Mutational analysis of an antibody Fv designed against a Halobacteriales CSD domain-containing protein

The site on this target, a CSD domain-containing protein from Halobacteriales, mixes nonpolar side chains with amides, hydroxyls and charged groups across strands, loops and a short helix. A binder has to cover the nonpolar surface while compensating the polar groups for the water it displaces. Every structure and binding effect described here was predicted by computation rather than measured.

Target sequence: MNHESLTKGTVSHVNAASQSGFIETEATAKDVLFLPNAVRDHLPELGEEVTFEMVETRTGPRAAKLSRT

Starting Fv: VH: EVQLLESGGGLVQPGGSLRLSCAASGFTISDEVMSWVRQAPGKGLEWVSSIWWDDDTTYYADSVKGRFTISRDNSKNTLYLQMNSLRAEDTAVYYCARQDSTDDFFLFGMDVWGQGTTVTVSS VL: QAVLTQPASLSASPGASASLTCTLRSGFSVGNYLIYWYQQKPGSPPQYLLRYYSDSEKQQGSGVPSRFSGSKDASANAGILLISGLQSEDEADYYCMIFNFGYYVFGGGTKLTVL

Predicted starting complex, target first:
Amino acid sequence: MNHESLTKGTVSHVNAASQSGFIETEATAKDVLFLPNAVRDHLPELGEEVTFEMVETRTGPRAAKLSRT
Amino acid sequence: EVQLLESGGGLVQPGGSLRLSCAASGFTISDEVMSWVRQAPGKGLEWVSSIWWDDDTTYYADSVKGRFTISRDNSKNTLYLQMNSLRAEDTAVYYCARQDSTDDFFLFGMDVWGQGTTVTVSS
Amino acid sequence: QAVLTQPASLSASPGASASLTCTLRSGFSVGNYLIYWYQQKPGSPPQYLLRYYSDSEKQQGSGVPSRFSGSKDASANAGILLISGLQSEDEADYYCMIFNFGYYVFGGGTKLTVL
């Protein structure tokens, strides 16, 4: 039985220099930051729909394990 | 006064094991990406491994995958490198390094380096 | 082949300029990467010099003289470290580096001789 609670969202910002960006999701009021450890070998495109795991950090939520929907 | 101090280097036979330590002061290692970089005698820099602060994500160079394990003890503010199945080509000075943390977006350069600890693998 | 290629050595006179190149392999576009530069003197650990992505996205390391600067040559697919007004203490090994989705890649290094 799966206990996963993946969050869905849309990539709202991509920063090539830092290999990071933001995801807009209904699960949070503010866009969720993703860092290079959340992706495998390339940045998602702006507007791409993704699923991710929400990780709570001291500076706010982070998206982890980004996947295409 | 951010500082990194490596220790645990030494002489070891091929197939042996060694654990390197990197004591950090002036910052909290659980807030940063921490890395090991090595330099064989007379050679260039080679990145070995990194550990990320926000989950248990670890990365390894292909040359060390399956033999080396990066870890940290946040209560001791100390980074570790467990090296198993050591080979002659692992002979190097091993540096620990910290990610550049000069702004709110992570810019993944290495701004602080330790003095290094020497590992010699020889029969 | 190697991801980052640097010439093995370069010589220049005191007071002159040196242009150190860091060429990315086909499949990596220099426009997509921060190029980090490190200086290493004999018997010492590497020291961070600067990083360059663009003129609006760059950083000088703490205490690094302004005569060190970064740029890119897109037609050569290369990052460039320029050292102007060369001084004898600039004699060192210089490494470029990129970060690529968790992985760090160093160039082979350039030995700069000032004579």

Binder residues carry H: for the heavy chain or L: for the light chain, target residues have no prefix, and numbering is sequential along each chain. In the starting model, H:Asp31 formed a salt bridge with Arg58, CDR-H2 lay against Leu35, Pro36 and Asn37, and CDR-H3 reached Ser18, Phe22, Leu35 and Pro36. The light chain met Ala17, Gln19, Pro36 and the loop from Val39 to Leu43. Each round modified the best design so far, initially this Fv.

In round 1, with L:F99L in place, the binder was predicted to underperform the starting design. In CDR-L3, L:Phe99 had rested against Gln19 and Pro36. Leucine kept the Pro36 contact and a backbone hydrogen bond to Gln19 but no longer packed against that glutamine, which may explain the decline. The mutation was dropped.

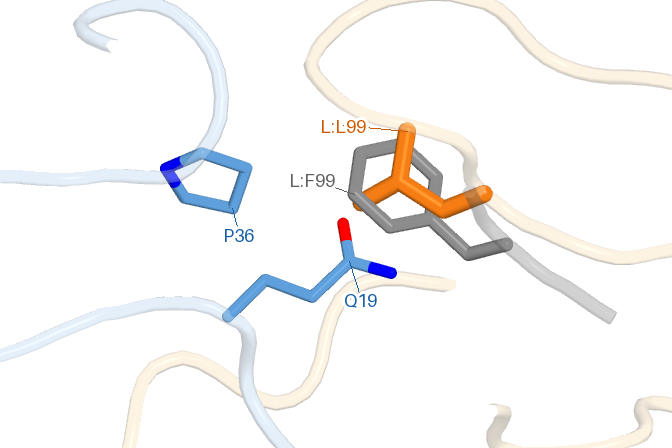
L:F99L is shown with the old side chain in gray, the new one in orange and target residues Gln19 and Pro36 in blue. Dashes in these pictures mark polar contacts in a single prediction; the discussion ignores those that don't recur across predictions.

Round 2 assessed H:D31Q, H:F105M, L:F99H and L:F101N together, and modelled binding was far weaker than that of the starting design. The mutations removed the charge paired with Arg58 and replaced phenylalanines that had contacted Phe22, Gln19, Pro36 and the Val39 to Leu43 loop. The variant could not be placed reliably on the target, and no single mutation could be blamed from this round.

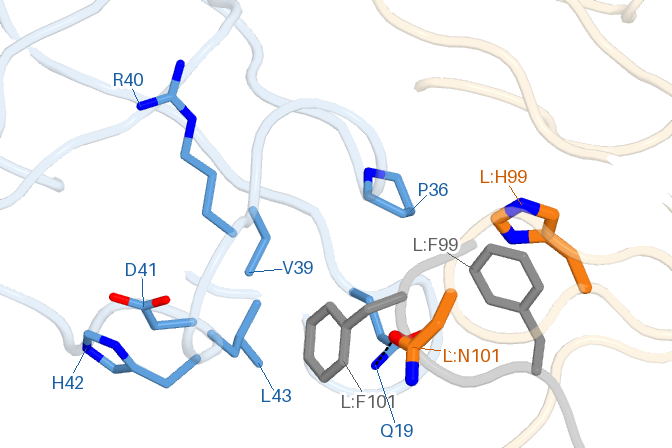
L:F101N and L:F99H are shown with Gln19, Pro36 and Val39 through Leu43.

Round 3 made L:F101N alone, and predicted binding deteriorated sharply. L:Phe101 in CDR-L3 had nestled among Gln19, Val39, Asp41, His42 and Leu43, and with asparagine there the model found no dependable binding mode. A small polar amide probably could not fill the space of the ring. This mutation was sufficient to produce a loss like that of round 2.

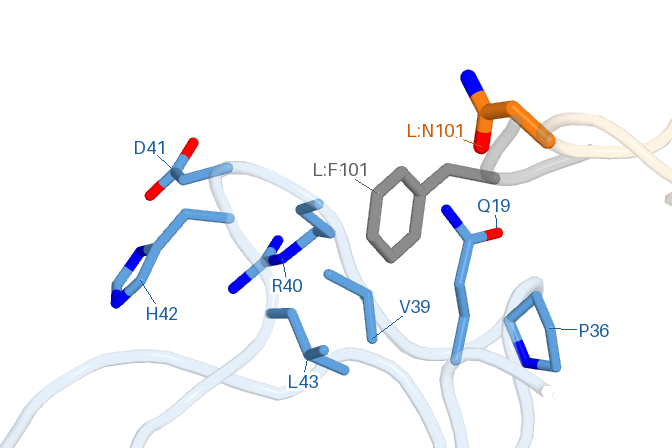
L:F101N is shown with Gln19, Pro36 and Val39 through Leu43.

Round 4 indicated that H:W53I would probably leave binding about unchanged. H:Trp53 in CDR-H2 had leaned on Leu35, whereas isoleucine made no persistent contact. Among other shifts, H:Asp54 exchanged its hydrogen bond to Asn37 for a salt bridge with Arg62. The tryptophan appeared dispensable, perhaps because its neighbours compensated, but the starting design was retained.

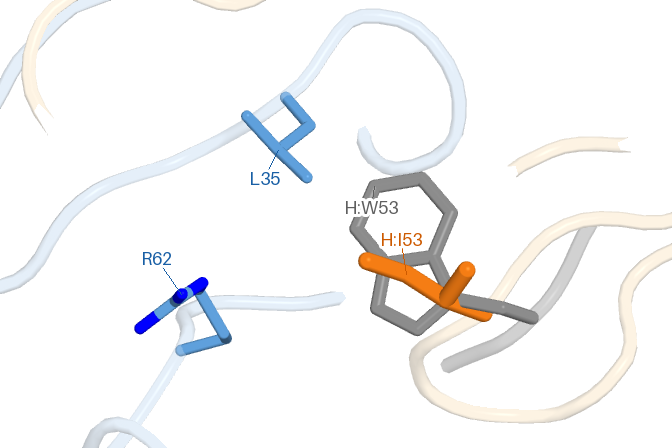
H:W53I is shown with Leu35 and Arg62.

The round 5 variant carried H:Y59W, L:L34F, L:F99L and L:F101G, and its computed affinity fell far below that of the starting design. The original residues had lain near Ala17, Gln19, Pro36, Asn37 and the Val39 to Leu43 loop, but the new contacts were too uncertain to describe. Given round 3, removing the L:Phe101 ring was a likely contributor.

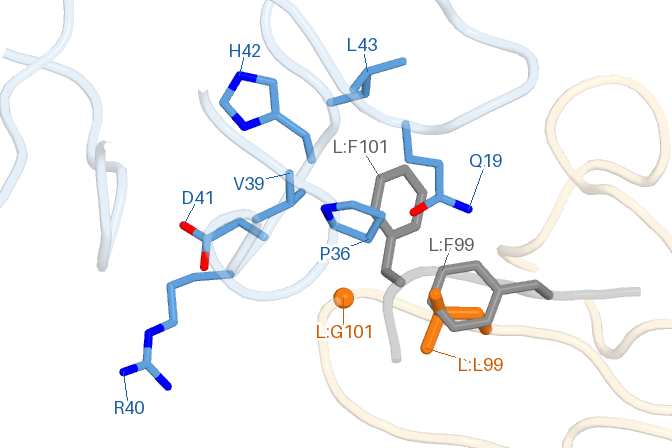
L:F101G and L:F99L are shown with Gln19, Pro36 and Val39 through Leu43.

In round 6, the H:W52V complex was predicted to be less tight than the starting complex. H:Trp52 in CDR-H2 had spanned Leu35, Pro36 and Asn37, while valine only grazed Leu35. H:Asp54 and H:Asp55 also lost their hydrogen bonds to Asn37, although the former gained a salt bridge with Arg62. The broad indole seemed to provide coverage that a short branched side chain could not.

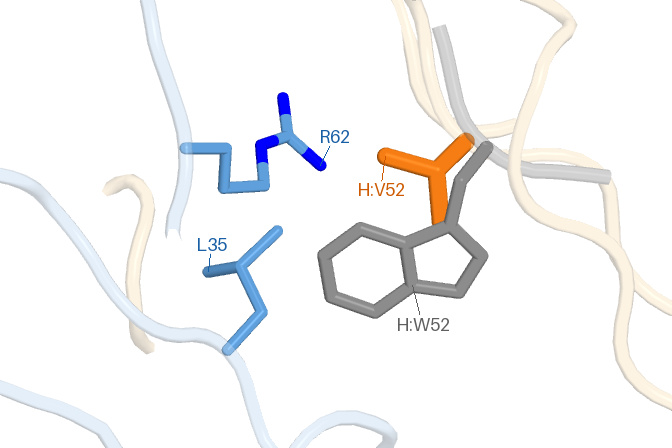
H:W52V is shown with Leu35 and Arg62, with the old binder superimposed on the new pose.

With H:S30Q, H:W53D, H:F106Y and L:G102Q in place, the round 7 binder was predicted to outperform the starting design. In CDR-H1, H:Gln30 reached Arg58, where serine had made no lasting contact. H:Asp53 gave up the tryptophan's contact with Leu35 for a salt bridge with Arg62. In CDR-H3, H:Tyr106 kept the Leu35 contact, added Leu33 and hydrogen bonded to Arg62. In CDR-L3, L:Gln102 hydrogen bonded to the backbone of Val39 and Arg40, whereas glycine had merely brushed Pro36.

The added polar pairing plausibly outweighed the loss of the H:Asp55 hydrogen bond to Asn37 and of L:Phe99 packing against Gln19, although no mutation could be credited individually. All four were carried forward in the best design so far.

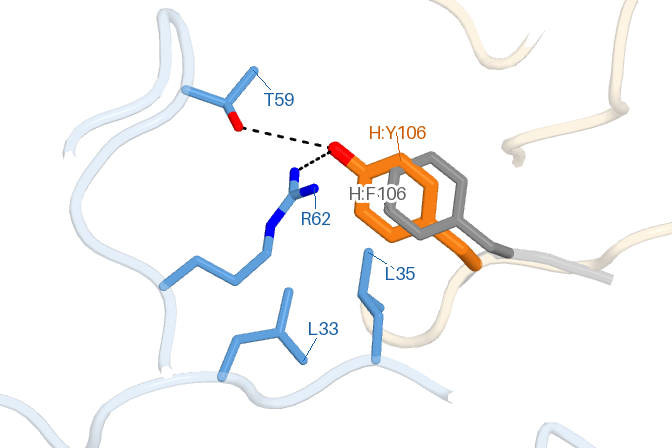
H:F106Y is shown with Leu33, Leu35, Thr59 and Arg62.

Round 8 assessed H:D54Q, H:Y106H, L:L34R and L:F101R, and computed binding was much weaker than that of the best design so far. No trustworthy complex emerged. Arginines replaced nonpolar residues facing Ala17 and the Val39 to Leu43 loop, where burying a charge would presumably be costly, but their effect could not be separated from the changes opposite Asn37 and Arg62.

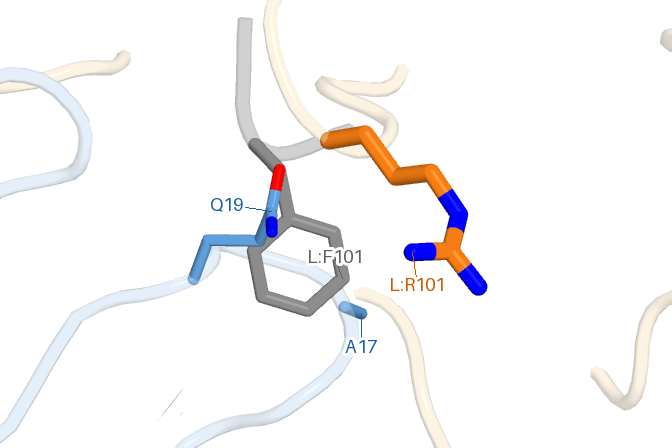
L:F101R is shown with Ala17 and Gln19, with the old binder superimposed on the new pose.

Round 9 introduced H:F108Y, and predicted binding deteriorated relative to the round 7 design. Phenylalanine at this CDR-H3 position had contacted Pro36. Tyrosine preserved that contact, added Ser18 and hydrogen bonded to Ser20, so the contacts did not explain the result. One possibility was that stripping water from the hydroxyl cost more than the new bond returned.

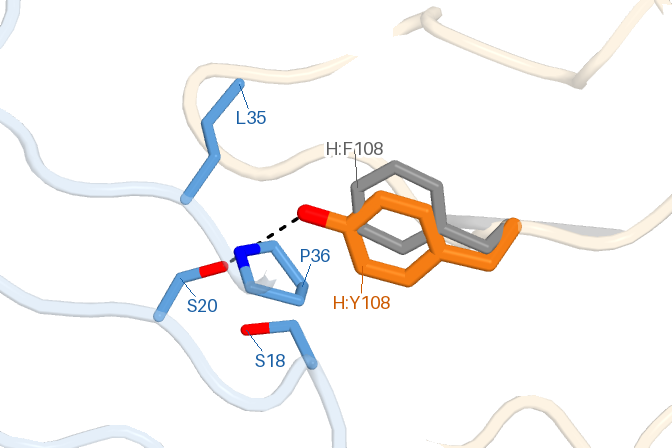
H:F108Y is shown with Ser18, Ser20, Leu35 and Pro36.

According to the round 10 prediction, H:Y59R would probably compromise binding. H:Tyr59 in CDR-H2 had both packed against Asn37 and hydrogen bonded to it, while arginine only bonded to its backbone. H:Thr57 picked up contacts with Asn37, but H:Phe105 lost those with His13, Asn15 and Ser20. The flat ring may have supported the interface better than a flexible charged chain.

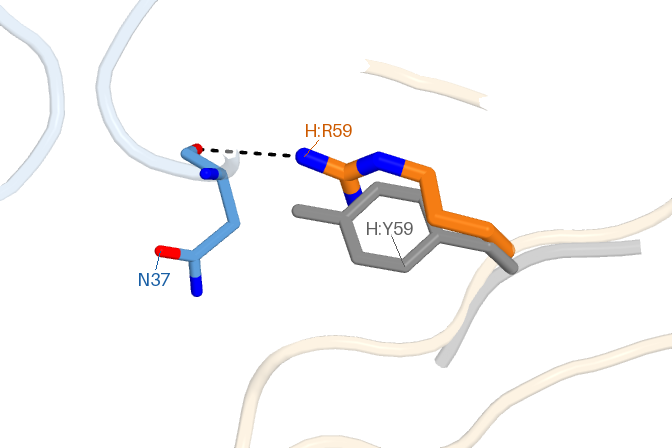
H:Y59R is shown with Asn37.

The round 11 variant carried L:N100L, and its modelled affinity decreased relative to the best design so far. Asparagine and leucine alike made only marginal contact with Gln19 from this CDR-L3 position, so the local contacts offered no explanation. H:Phe105 again drew away from His13, Asn15 and Ser20, leaving open an indirect effect.

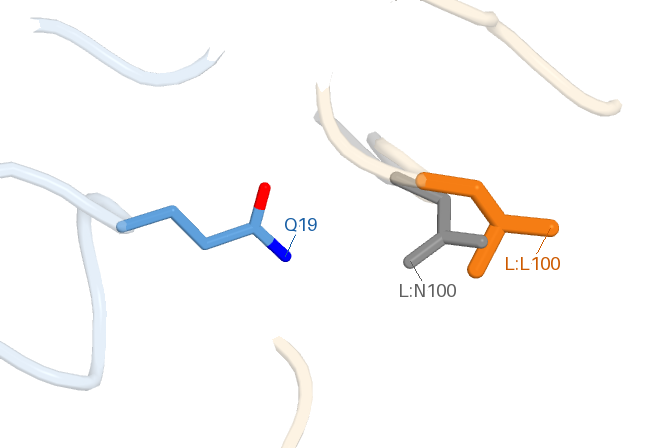
L:N100L is shown with Gln19.

In round 12, the complex containing H:D31E, H:W52I, H:Y106W and L:F101T was predicted to be far less tight than that of the best design so far. Its geometry was unresolved. The set removed the rings of both H:Trp52 and L:Phe101, which had covered Leu35 to Asn37 and the following loop. Rounds 3 and 6 made these likely causes, without clearing the other mutations.

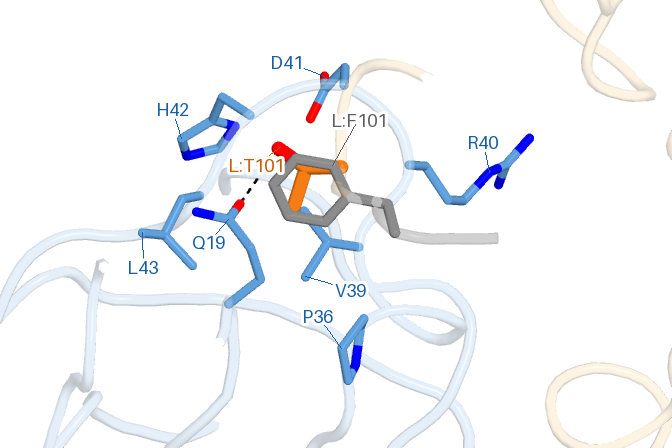
L:F101T is shown with Gln19, Pro36 and Val39 through Leu43.

With H:F105H, H:Y106H, L:Y33F and L:F99G in place, the round 13 binder was predicted to fall far short of the best design so far. H:Phe105 had covered His13, Asn15, Ser18 and Ser20 through Phe22, H:Tyr106 had engaged Leu33, Leu35 and Arg62, and L:Phe99 had rested on Pro36, while L:Tyr33 had only skimmed Gln19. No reliable arrangement was found even with L:Phe101 intact, suggesting that packing elsewhere also mattered.

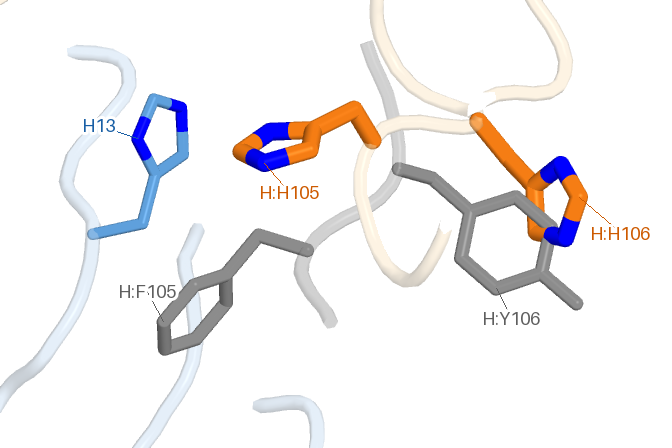
H:F105H and H:Y106H are shown with His13, with the old binder superimposed on the new pose.

Round 14 assessed L:F99W, and computed binding was weaker than that of the best design so far. Tryptophan retained the Pro36 contact and the backbone hydrogen bond to Gln19, and it also reached Ser18. However, L:Gln102 lost its hydrogen bond to the Arg40 backbone, so the larger ring may have disturbed the seating of CDR-L3.

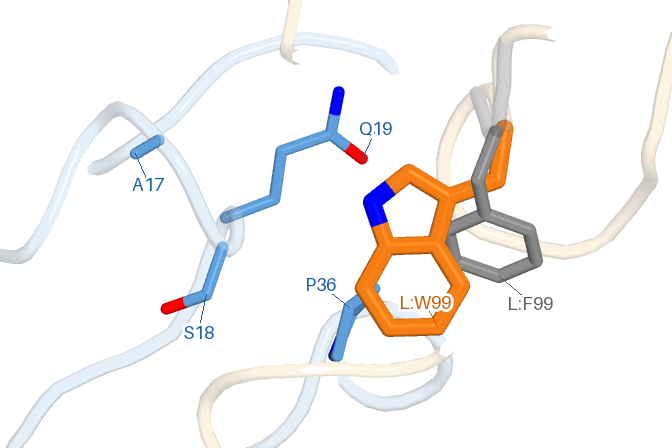
L:F99W is shown with Ala17, Ser18, Gln19 and Pro36.

Round 15 combined H:Y106P, L:L34H, L:F99Y and L:F101Y, and predicted binding deteriorated severely. Proline removed the ring that had met Leu33 and Leu35 and may have distorted CDR-H3, while the other mutations added polarity opposite Ala17, Pro36 and the Val39 to Leu43 loop. Without a credible structure or single mutants, these possibilities could not be distinguished.

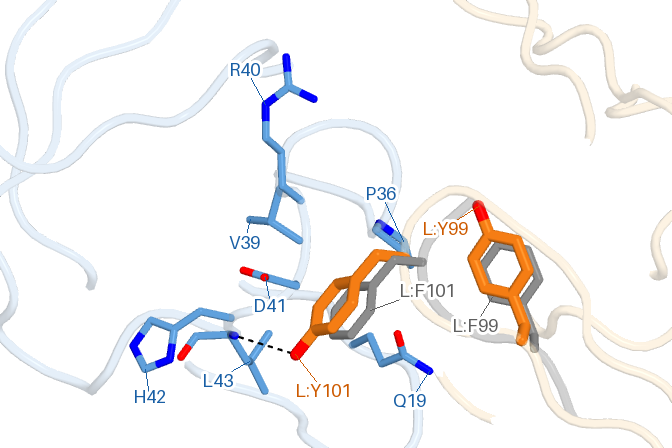
L:F101Y and L:F99Y are shown with Gln19, Pro36 and Val39 through Leu43.

Round 16 applied L:F99L to the round 7 design, and the computation indicated that binding would probably improve. Leucine matched phenylalanine in contacting Pro36 and making the backbone hydrogen bond to Gln19. Elsewhere, H:Tyr59 gained a hydrogen bond to the Asn37 backbone and H:Tyr106 lost its bond to Arg62. The mutation was carried forward.

In round 1 the same mutation had sacrificed packing against Gln19, but here that packing was already absent, so the smaller side chain may have had less to lose. The source of the gain was less clear, since the H:Tyr59 bond had also appeared in round 1.

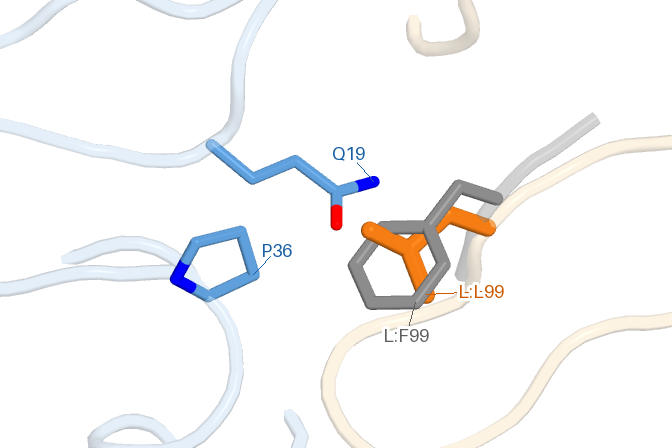
L:F99L is shown with Gln19 and Pro36.

The round 17 variant carried H:D54Q, and its predicted affinity roughly matched that of the round 16 design. H:Asp54 in CDR-H2 had hydrogen bonded to Asn37, whereas glutamine lay against the target's Thr57 and bonded to the Arg58 backbone. The exchange appeared to be about even, and aspartate was retained.

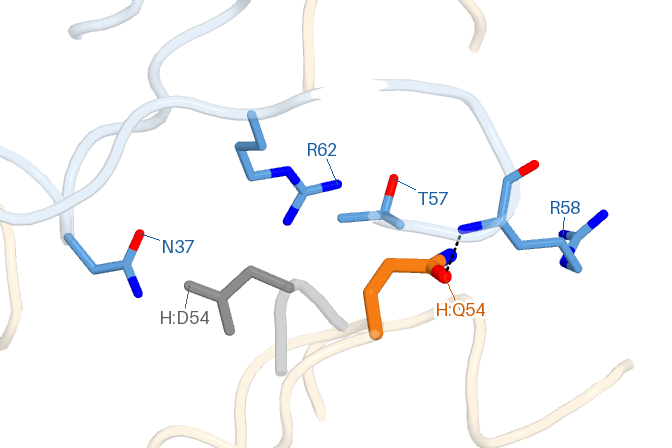
H:D54Q is shown with Asn37, Thr57, Arg58 and Arg62.

In round 18, the H:T57M complex was predicted to be tighter than that of the best design so far. H:Thr57 in CDR-H2 had made only glancing contact with Asn37, while methionine extended to Ala64 and Lys65. Its long nonpolar side chain probably suited the alanine methyl and the aliphatic part of the lysine. H:Asp54, H:Tyr106 and L:Phe101 also gained contacts with Val55, Ser18 and Arg40, respectively. The mutation was kept.

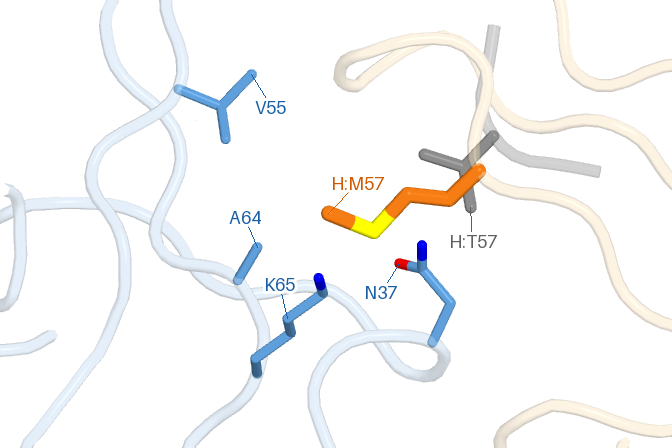
H:T57M is shown with Asn37, Val55, Ala64 and Lys65.

The round 18 design was the best overall and was predicted to bind far better than the starting Fv, with a confidently modelled interface. It carried H:S30Q, H:W53D, H:T57M, H:F106Y, L:F99L and L:G102Q.

Final Fv: VH: EVQLLESGGGLVQPGGSLRLSCAASGFTIQDEVMSWVRQAPGKGLEWVSSIWDDDDMTYYADSVKGRFTISRDNSKNTLYLQMNSLRAEDTAVYYCARQDSTDDFYLFGMDVWGQGTTVTVSS VL: QAVLTQPASLSASPGASASLTCTLRSGFSVGNYLIYWYQQKPGSPPQYLLRYYSDSEKQQGSGVPSRFSGSKDASANAGILLISGLQSEDEADYYCMILNFQYYVFGGGTKLTVL

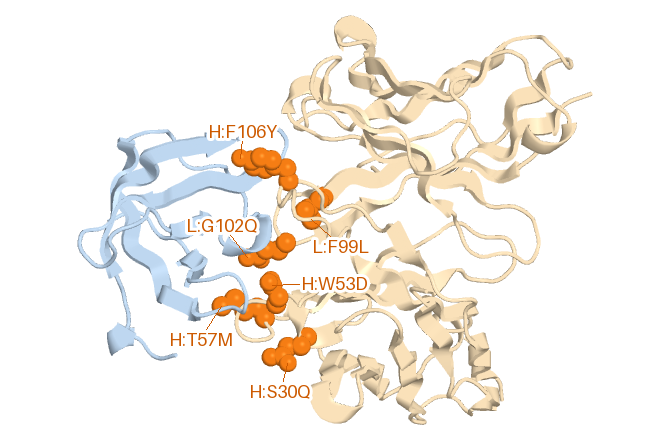
The whole final complex is shown with the target in pale blue, the binder in pale orange and the side chains that differ from the start as orange spheres.

The predictions favored an interface built on phenylalanine at L:101, against Gln19 and the Val39 to Leu43 loop, and tryptophan at H:52, across Leu35, Pro36 and Asn37. They also favored tyrosine at H:59 against Asn37, phenylalanine at H:108 and methionine at H:57 to reach Ala64 and Lys65. Leucine was preferred at L:99 only after the round 7 mutations. Aromatic H:Phe105 and H:Tyr106 covered the strands and nearby loop, although their partners shifted between models.

Around this core, the predictions favored a design with aspartates at H:31 and H:53 facing Arg58 and Arg62, and glutamine at L:102 bonding to the target backbone, though none of these choices was tested alone. They disfavored shrinking H:52, placing a small polar residue at L:101, adding a hydroxyl at H:108, and introducing arginine at H:59, tryptophan at L:99 or leucine at L:100. Every variant lacking L:Phe101 was predicted to bind far more weakly, making that ring the clearest feature to preserve.